# Substitutions in a minibinder against DSBA oxidoreductase

The target is a bacterial DSBA oxidoreductase.

Target sequence: MITTATGELSLPVSDRDHIRGPKNAPVTLVEYSDYECPYCGRAHFIVKELQQLTGDLMRFVYRHFPLTSVHPHAEQAAEAAEAAGAQGKFWEMHNHLLEHQQALDRKHLIEYAANLGLDVPRFSHELAEHAHVARIREDLLSGIQSGVNGTPTFFINGVRHDGSYDLRSLLAAIQNAAES

Starting minibinder sequence: MKEFLKGLSPEEQAAYIRFQNGIIIYLLKKFVKLTDFPEEKKKRMTKALNEADKIVKADPNLPPTFLEEWFAENREFFTEEVLAIAEKLIKNSR

A model of the two together, with the target as the first chain:
Amino acid sequence: MITTATGELSLPVSDRDHIRGPKNAPVTLVEYSDYECPYCGRAHFIVKELQQLTGDLMRFVYRHFPLTSVHPHAEQAAEAAEAAGAQGKFWEMHNHLLEHQQALDRKHLIEYAANLGLDVPRFSHELAEHAHVARIREDLLSGIQSGVNGTPTFFINGVRHDGSYDLRSLLAAIQNAAES
Amino acid sequence: MKEFLKGLSPEEQAAYIRFQNGIIIYLLKKFVKLTDFPEEKKKRMTKALNEADKIVKADPNLPPTFLEEWFAENREFFTEEVLAIAEKLIKNSR
């Protein structure tokens, strides 16, 4: 067995995470990601295609990693995703944020909530009070502890993926993990 | 070496690494702030990281190895836990 110490996820996946796909899939793909990062926007469409191609083989986990030093709206976009999640629409807001990365100021975030049919007064209040920031910063800390230093960063069954994150490279890594 | 770096000129590669050093300093400051360290240690480590940040931001011509060398010369300001995280973040940026 060839084992390389490239980095391991220090916070295991649990029920606290936002998970899409089969709960008992043999492969878990974790992404540490930033809603304002253009590379994460491109990765979004790659992940959507991976989910189509892998079916029940893979589940997807999204963790916040806002690089607010270079992306001024990243943390508040993550707050919007969490506020939508509190109303059962995390993934809908998640998709929308990554598909509209040039419009992540507070006014646009409130418009997105309205378009999704959310309780806008509740959503707006949770943004104003930073109700979800502690959760987002737990994700950030867990990523730092796992050696994440940029976005997107992927872990496959707890092991950092150091290859390219294009479709071909990620699919091959996922298939290899499933066979192990 | 990250695959996208291979498509960049040497000058662009160096610029990316200097940008990444700024990100690493930012992440270490967050780690220090959010982790349960005694306040005395948080202040000492944050002050040292702020000095590194000033140097990185003031000089666009710093060698790409600056951050590794800086930590080697300034180990005494940090806990072993923070130094281990710094090493991991730097290694993963190359």
């Amino acid at each position: 067995m060839i084992t390389t110490a490239t980095g391991e996820l220090s916070l295991p996946v649990s029920d606290r995470d936002h998970i899409r796909g089969p709960k008992n899939a043999p492969v878990t793909l974790v992404e540490y990601s930033d809603y304002e990062c253009p590379y994460c926007g491109r990765a979004h469409f790659i992940v959507k295609e991976l989910q189509q191609l892998t079916g029940d083989l893979m589940r997807f986990v999204y963790r916040h990693f806002p690089l607010t030093s270079v992306h001024p709206h990243a943390e508040q976009a993550a707050e919007a995703a969490e506020a939508a999640g509190a109303q059962g629409k995390f993934w809908e807001m998640h998709n929308h944020l990554l598909e509209h990365q040039q419009a992540l100021d507070r006014k646009h975030l409130i418009e997105y909530a309205a378009n999704l049919g959310l309780d806008v007064p509740r959503f707006s209040h949770e943004l104003a009070e930073h109700a979800h920031v502690a959760r987002i910063r737990e994700d950030l800390l867990s990523g730092i502890q796992s050696g994440v230093n940029g976005t997107p960063t992927f872990f496959i069954n707890g092991v950092r993926h150091d290859g390219s994150y294009d479709l071909r490279s990620l699919l091959a890594a996922i298939q290899n993990a499933a066979e192990s | 070496m990250k695959e996208f770096l291979k498509g960049l000129s040497p000058e662009e590669q160096a610029a990316y690494i200097r940008f990444q050093n700024g990100i690493i300093i930012y992440l270490l400051k967050k780690f220090v702030k959010l982790t349960d360290f005694p306040e005395e240690k948080k202040k000492r480590m944050t002050k040292a990281l702020n000095e590194a940040d000033k140097i990185v931001k003031a000089d666009p011509n710093l060698p790409p190895t600056f951050l590794e060398e800086w930590f080697a010369e300034n180990r005494e300001f940090f806990t072993e836990e923070v130094l281990a995280i710094a090493e991991k973040l730097i290694k993963n940026s190359r």

Every structure and binding outcome described here is a computational prediction, not a measurement.

1. With L89F, predicted binding weakens sharply. In the starting design, L89 in helix 5 rests against target G147 and N149, with a backbone hydrogen bond to N149. The phenylalanine variant cannot be placed on the target with confidence. A rigid ring may be too bulky where the binder comes this close to a target loop. The starting design remains the incumbent, the best design so far.

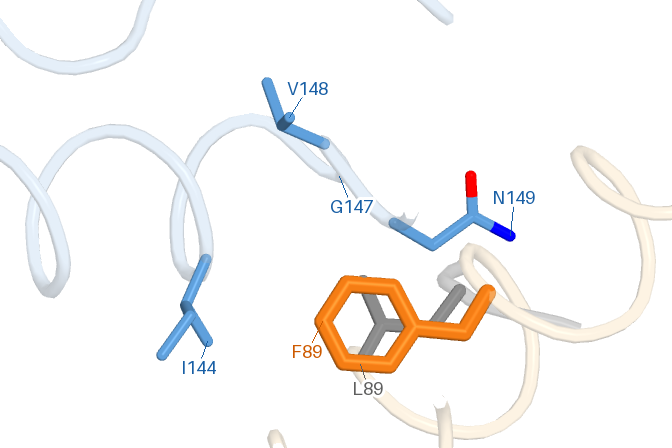
L89F near target I144, G147, V148 and N149, with the old side chain in gray, the new one in orange and target residues in blue. Only one of the repeated predictions is pictured each time, with dashes for its possible hydrogen bonds; the text counts only contacts that most of the models share.

2. L27A+L34F+E81D is likely to be highly detrimental to binding, relative to the incumbent. In helix 2, L27 lies against target F65, I144 and N149, and L34 against target R137, while E81 in helix 5 has no lasting contact. The variant has no reliable bound arrangement. Alanine would leave much of the leucine's hydrophobic site empty, a plausible cause, though the three substitutions cannot be separated. None is kept.

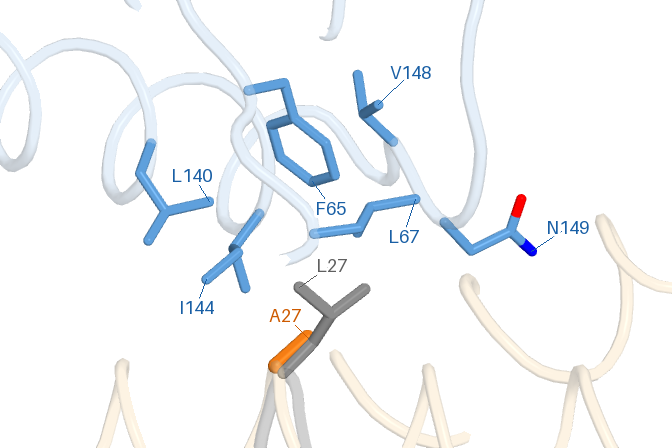
L27A, with the variant laid onto the earlier design's pose, among target F65, L67, L140, I144, V148 and N149.

3. Against the incumbent, Y26F is predicted to make a far better binder. Y26 in helix 2 touches only target S69, whereas F26 lies along target L67, T68 and S69. Removing the hydroxyl probably lets the ring settle against this loop without burying a polar group. Elsewhere, binder I85 loses its contact with target Q145, and binder K33 comes near the like charge of target R137. This design becomes the incumbent.

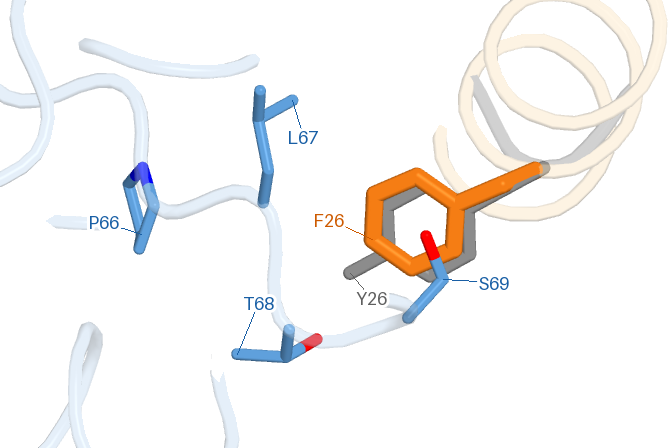
Y26F beside target P66, L67, T68 and S69.

4. Here K30Y is examined, and modelled binding is essentially unaffected. K30 in helix 2 touches target L140 and holds its positive charge near target R137. Tyrosine keeps the L140 contact, removes the repulsion, and both leans on R137 and hydrogen-bonds to it. These contacts look favorable and do not explain the absence of a gain. The incumbent keeps K30.

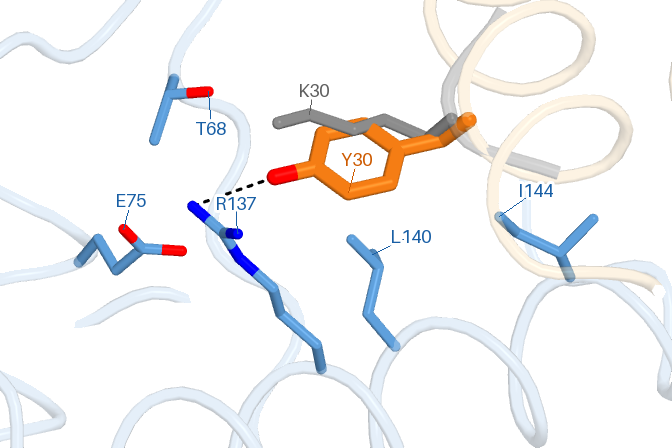
K30Y with target T68, E75, R137, L140 and I144.

5. With F26L+F31Y+T35V, computed binding falls steeply. L26 reaches only target S69, giving up L67 and T68. Y31 in helix 2 keeps the phenylalanine's contacts with target L141 and I144, and V35, in the following loop, sits against L141, which threonine only grazed. Binder I85 and K88 gain contacts, I23 loses target V70, and K30 and K33 are no longer near target R137. Poorer coverage of the target loop by residue 26 may outweigh the gains, but its effect is not isolated here. The incumbent stands.

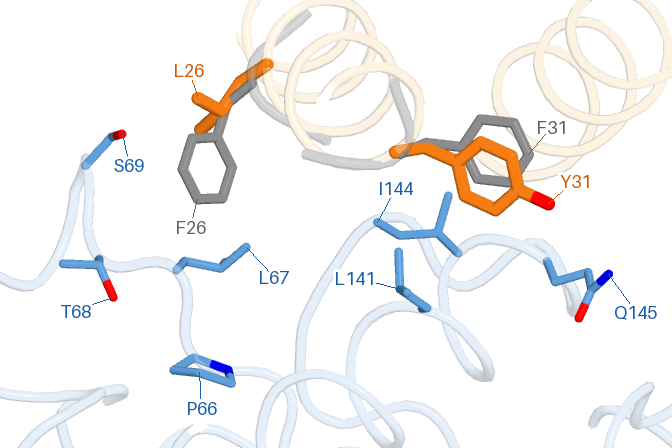
F31Y and F26L with target P66 through S69, L141, I144 and Q145.

6. Relative to the incumbent, F26G+K30E+F31I is likely to do great harm to binding. G26 has no side chain and no steady hold on the target. E30 still touches target L140, without the like charge next to R137, and I31 still meets target L141 and I144. Glycine is the leading suspect, since it both removes the ring and tends to destabilize a helix, although the other two may contribute. The design is dropped.

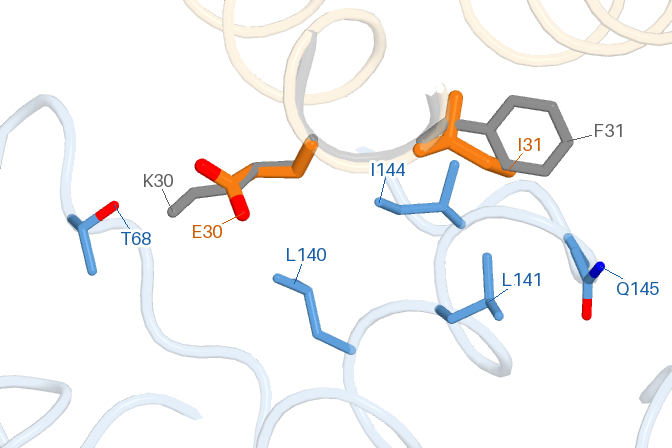
F31I and K30E with target T68, L140, L141, I144 and Q145.

7. F26L alone is predicted to leave a much poorer binder than the incumbent. Where F26 spans target L67, T68 and S69, the leucine variant yields no trustworthy complex. Hydrophobicity alone therefore seems insufficient, and the loop probably suits the broad, flat face of a phenyl ring. This substitution could by itself account for the loss in design 5. F26 stays.

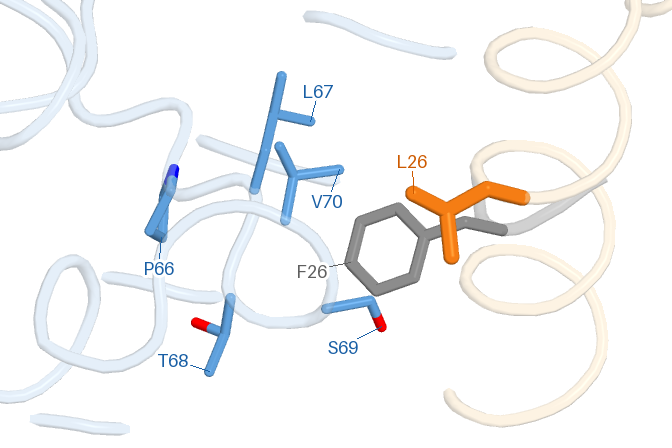
F26L beside target P66, L67, T68, S69 and V70.

8. The next design carries F19Y, and predicted binding is enhanced by it. F19 in helix 2 rests on target V70, while Y19 only brushes that residue in this model. The contacts do not account for the improvement. One possibility is that a hydroxyl suits a partly exposed position at the edge of the interface. The incumbent now carries F19Y+Y26F.

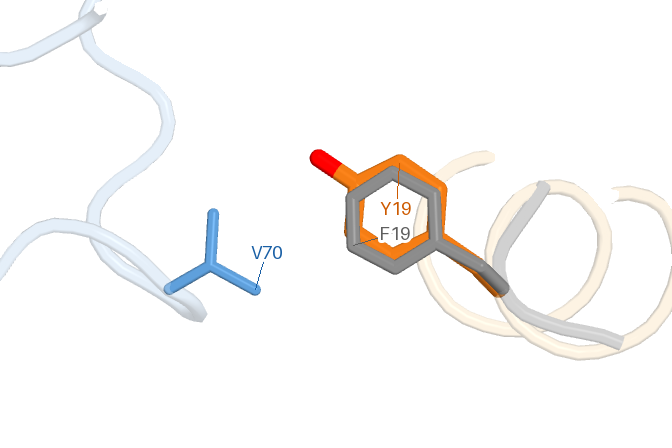
F19Y next to target V70.

9. With E87D, expected binding holds steady. Neither glutamate nor aspartate at this helix 5 position makes a persistent contact with the target. Shortening the side chain while keeping its charge presumably changes little at the interface. The substitution is not carried forward.

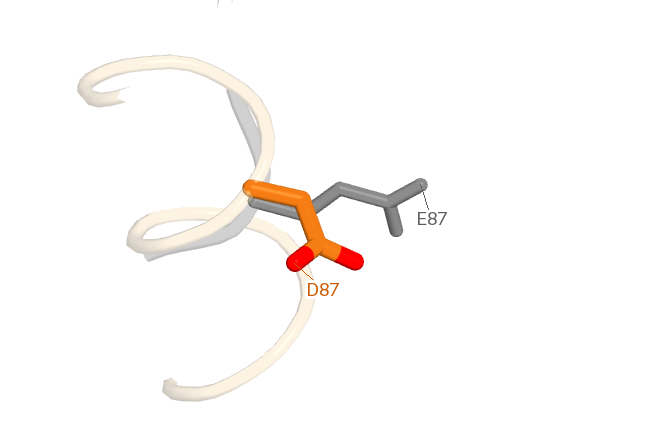
E87D, with no target residue close enough to be drawn.

10. Q20M is likely to be neutral for binding, relative to the incumbent. Q20 in helix 2 hydrogen-bonds to the backbone of target N149, and methionine instead lays its side chain against the same residue. The new packing appears roughly to repay the lost hydrogen bond. The incumbent is unchanged.

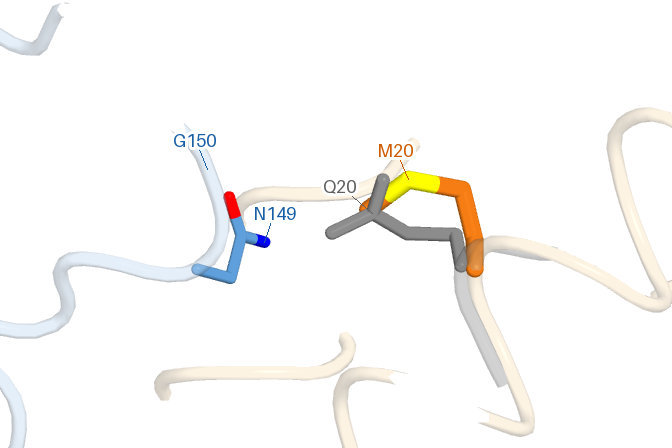
Q20M beside target N149 and G150.

11. Against the incumbent, M1Q+F31Y+I85S is predicted to give a far poorer binder. Binder residue 1 has no stable target contact in either form. Y31 touches target L141, I144 and Q145 just as F31 does. In helix 5, S85 loses the isoleucine's contact with target Q145, while L89 gains one with target N149. The cost could come from placing a hydroxyl against a hydrophobic patch, from losing the bulk of I85, or from both. F31Y also appears in design 5, but in neither case alone. The incumbent stays.

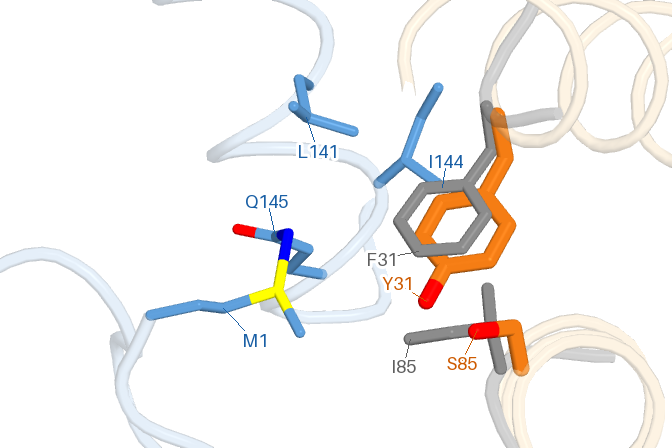
F31Y and I85S with the target's M1, L141, I144 and Q145.

12. Here Q20M+K30E+R94Q is examined, and computed binding is enhanced. M20 again trades a hydrogen bond to the backbone of target N149 for packing against that residue. E30 keeps the contact with target L140 and removes a positive charge beside target R137, though no salt bridge is seen. Residue 94, at the binder's C-terminus, has no steady contact before or after. Since Q20M alone is neutral, charge relief at position 30 is an attractive explanation. However, K30Y also removes that charge without a gain, so the negative charge itself or the combination may matter. All three substitutions enter the incumbent.

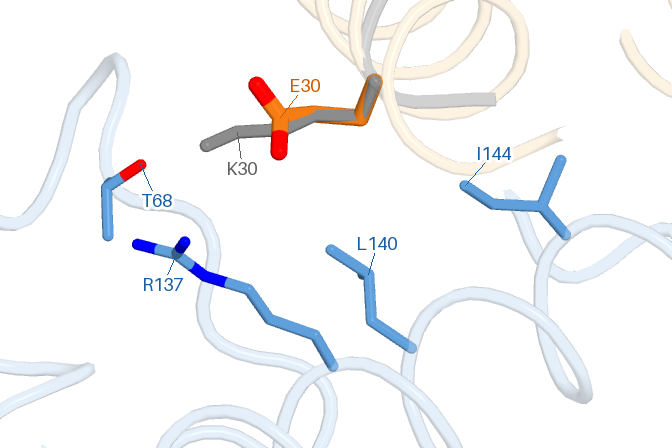
K30E with target T68, R137, L140 and I144.

13. With L27F, predicted binding weakens greatly. L27 fits among target F65, I144 and N149, where two loops and a helix of the target meet. No dependable placement emerges for the phenylalanine variant, so its contacts are unknown. The site probably accommodates a branched aliphatic side chain better than a larger, rigid ring. L27 is retained.

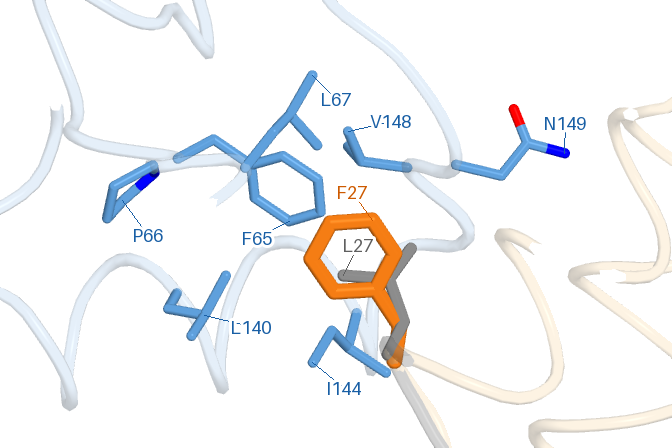
L27F among target F65, P66, L67, L140, I144, V148 and N149.

14. E30F+E81R+K88R is likely to be strongly detrimental to binding, compared with the incumbent. F30 adds target R137 to the existing L140 contact, and R81 grazes target Q145, where E81 had no steady partner. K88 in helix 5 touches target T6 and G147 and hydrogen-bonds to the Q145 backbone. R88 instead bonds to the backbones of target E8, Q145 and S146 and lies against S146 and G147. These richer contacts do not explain the loss. Removing two glutamates and adding a positive charge may be unfavorable, but no single substitution can be blamed. None is adopted.

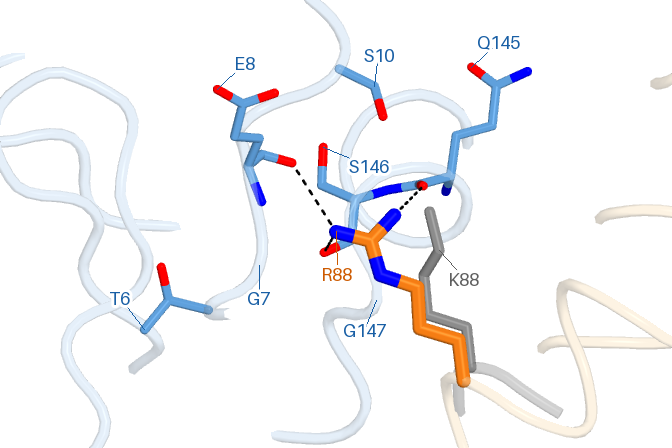
K88R with target T6, G7, E8, S10, Q145, S146 and G147.

15. Against the incumbent, F26T is predicted to leave a poorer binder. Threonine only skims target S69, in place of the ring's contacts with L67, T68 and S69. Binder I23 also loses target V70 and binder E30 loses target L140, while binder I85 gains target I144 and Q145. This suggests that a small polar residue cannot cover the loop and that helix 2 sits less snugly as a result. The incumbent keeps F26.

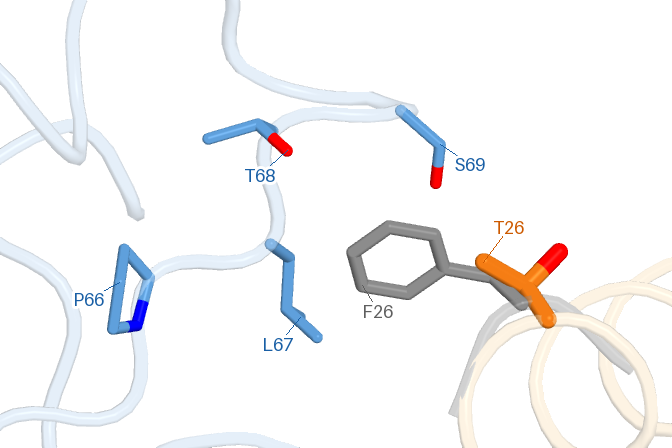
F26T beside target P66, L67, T68 and S69.

16. This design tests L27R, and modelled binding is severely diminished. Leucine's contacts with target F65, I144 and N149 have no known counterpart, because the variant's position on the target is uncertain. Arginine would put a long, charged side chain into a largely nonpolar site, probably at a cost in both fit and desolvation. The substitution is discarded.

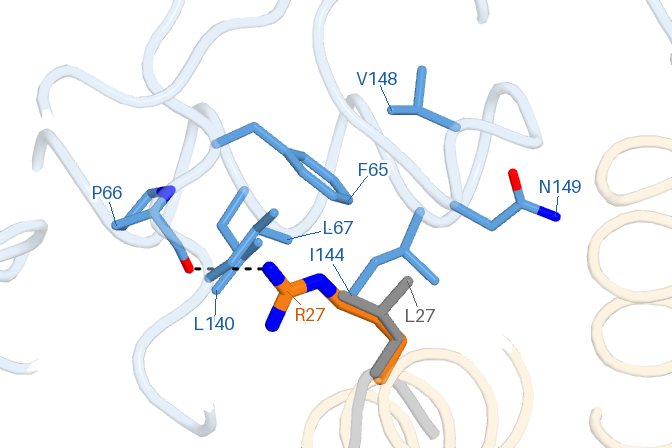
L27R among target F65, P66, L67, L140, I144, V148 and N149.

17. With L27Y, expected binding weakens by a wide margin. Tyrosine keeps the leucine's contacts with target F65, I144 and N149 and also reaches target L67 and L140. At the same time, binder I23 loses target V70 and binder E30 loses target L140. The larger ring may wedge helix 2 away from the surface, gaining contacts at its neighbors' expense. The incumbent is retained.

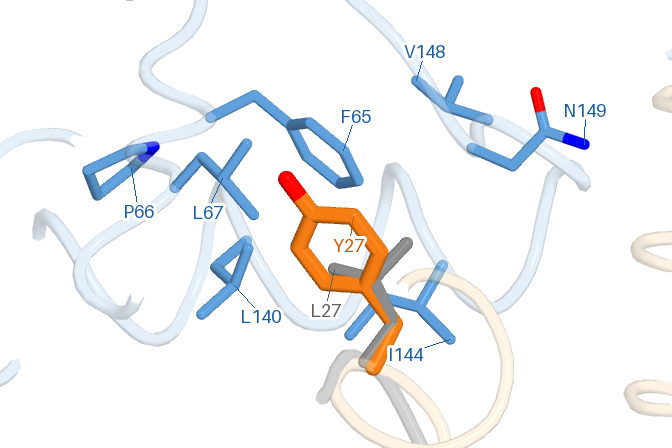
L27Y among target F65, P66, L67, L140, I144, V148 and N149.

The best design overall is design 12, which carries F19Y+Q20M+Y26F+K30E+R94Q. It is predicted to bind far better than the starting design, and its interface is modelled with confidence.

Final sequence: MKEFLKGLSPEEQAAYIRYMNGIIIFLLKEFVKLTDFPEEKKKRMTKALNEADKIVKADPNLPPTFLEEWFAENREFFTEEVLAIAEKLIKNSQ

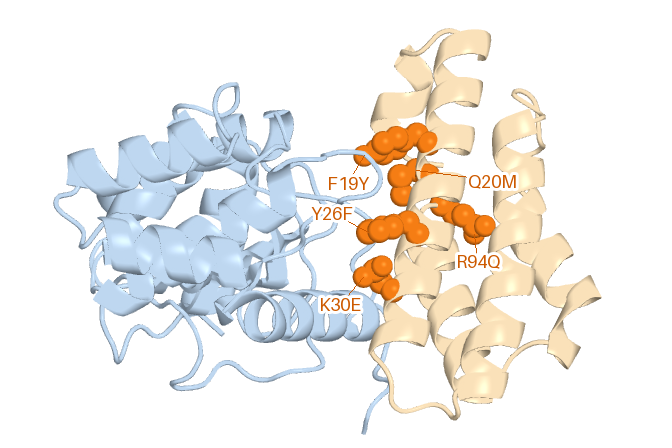
The whole final complex, with the target in pale blue, the binder in pale orange and the side chains that differ from the start as orange spheres.

The predictions favor a binder whose helix 2 lays a closely fitted hydrophobic face across the target loop from F65 to V70 and the target helix from R137 to Q145. Binder positions 26 and 27 show the clearest preferences. Position 26 does best with phenylalanine along target L67, T68 and S69, ahead of tyrosine, leucine and threonine. Position 27 does best with leucine among target F65, I144 and N149, where phenylalanine, tyrosine and arginine all fare far worse. Binder I23 extends this face over target L67 and V70, and binder F31 and L34 extend it over the target helix, although none of these three is tested alone.

Around that core, the predictions prefer tyrosine to phenylalanine at binder position 19 and accept glutamine or methionine at position 20. Glutamate at position 30, near target R137, is favored as part of a combination. In helix 5, K88, L89 and N92 hold the target stretch from Q145 to N149 through packing and backbone hydrogen bonds, with leucine much preferred to phenylalanine at 89. The changes to avoid, on these predictions, are losing the phenyl ring at 26, adding bulk at 27 or 89, and placing a positive charge at 27. Extra contacts alone are a poor guide, since several designs gain them while predicted binding stays level or falls.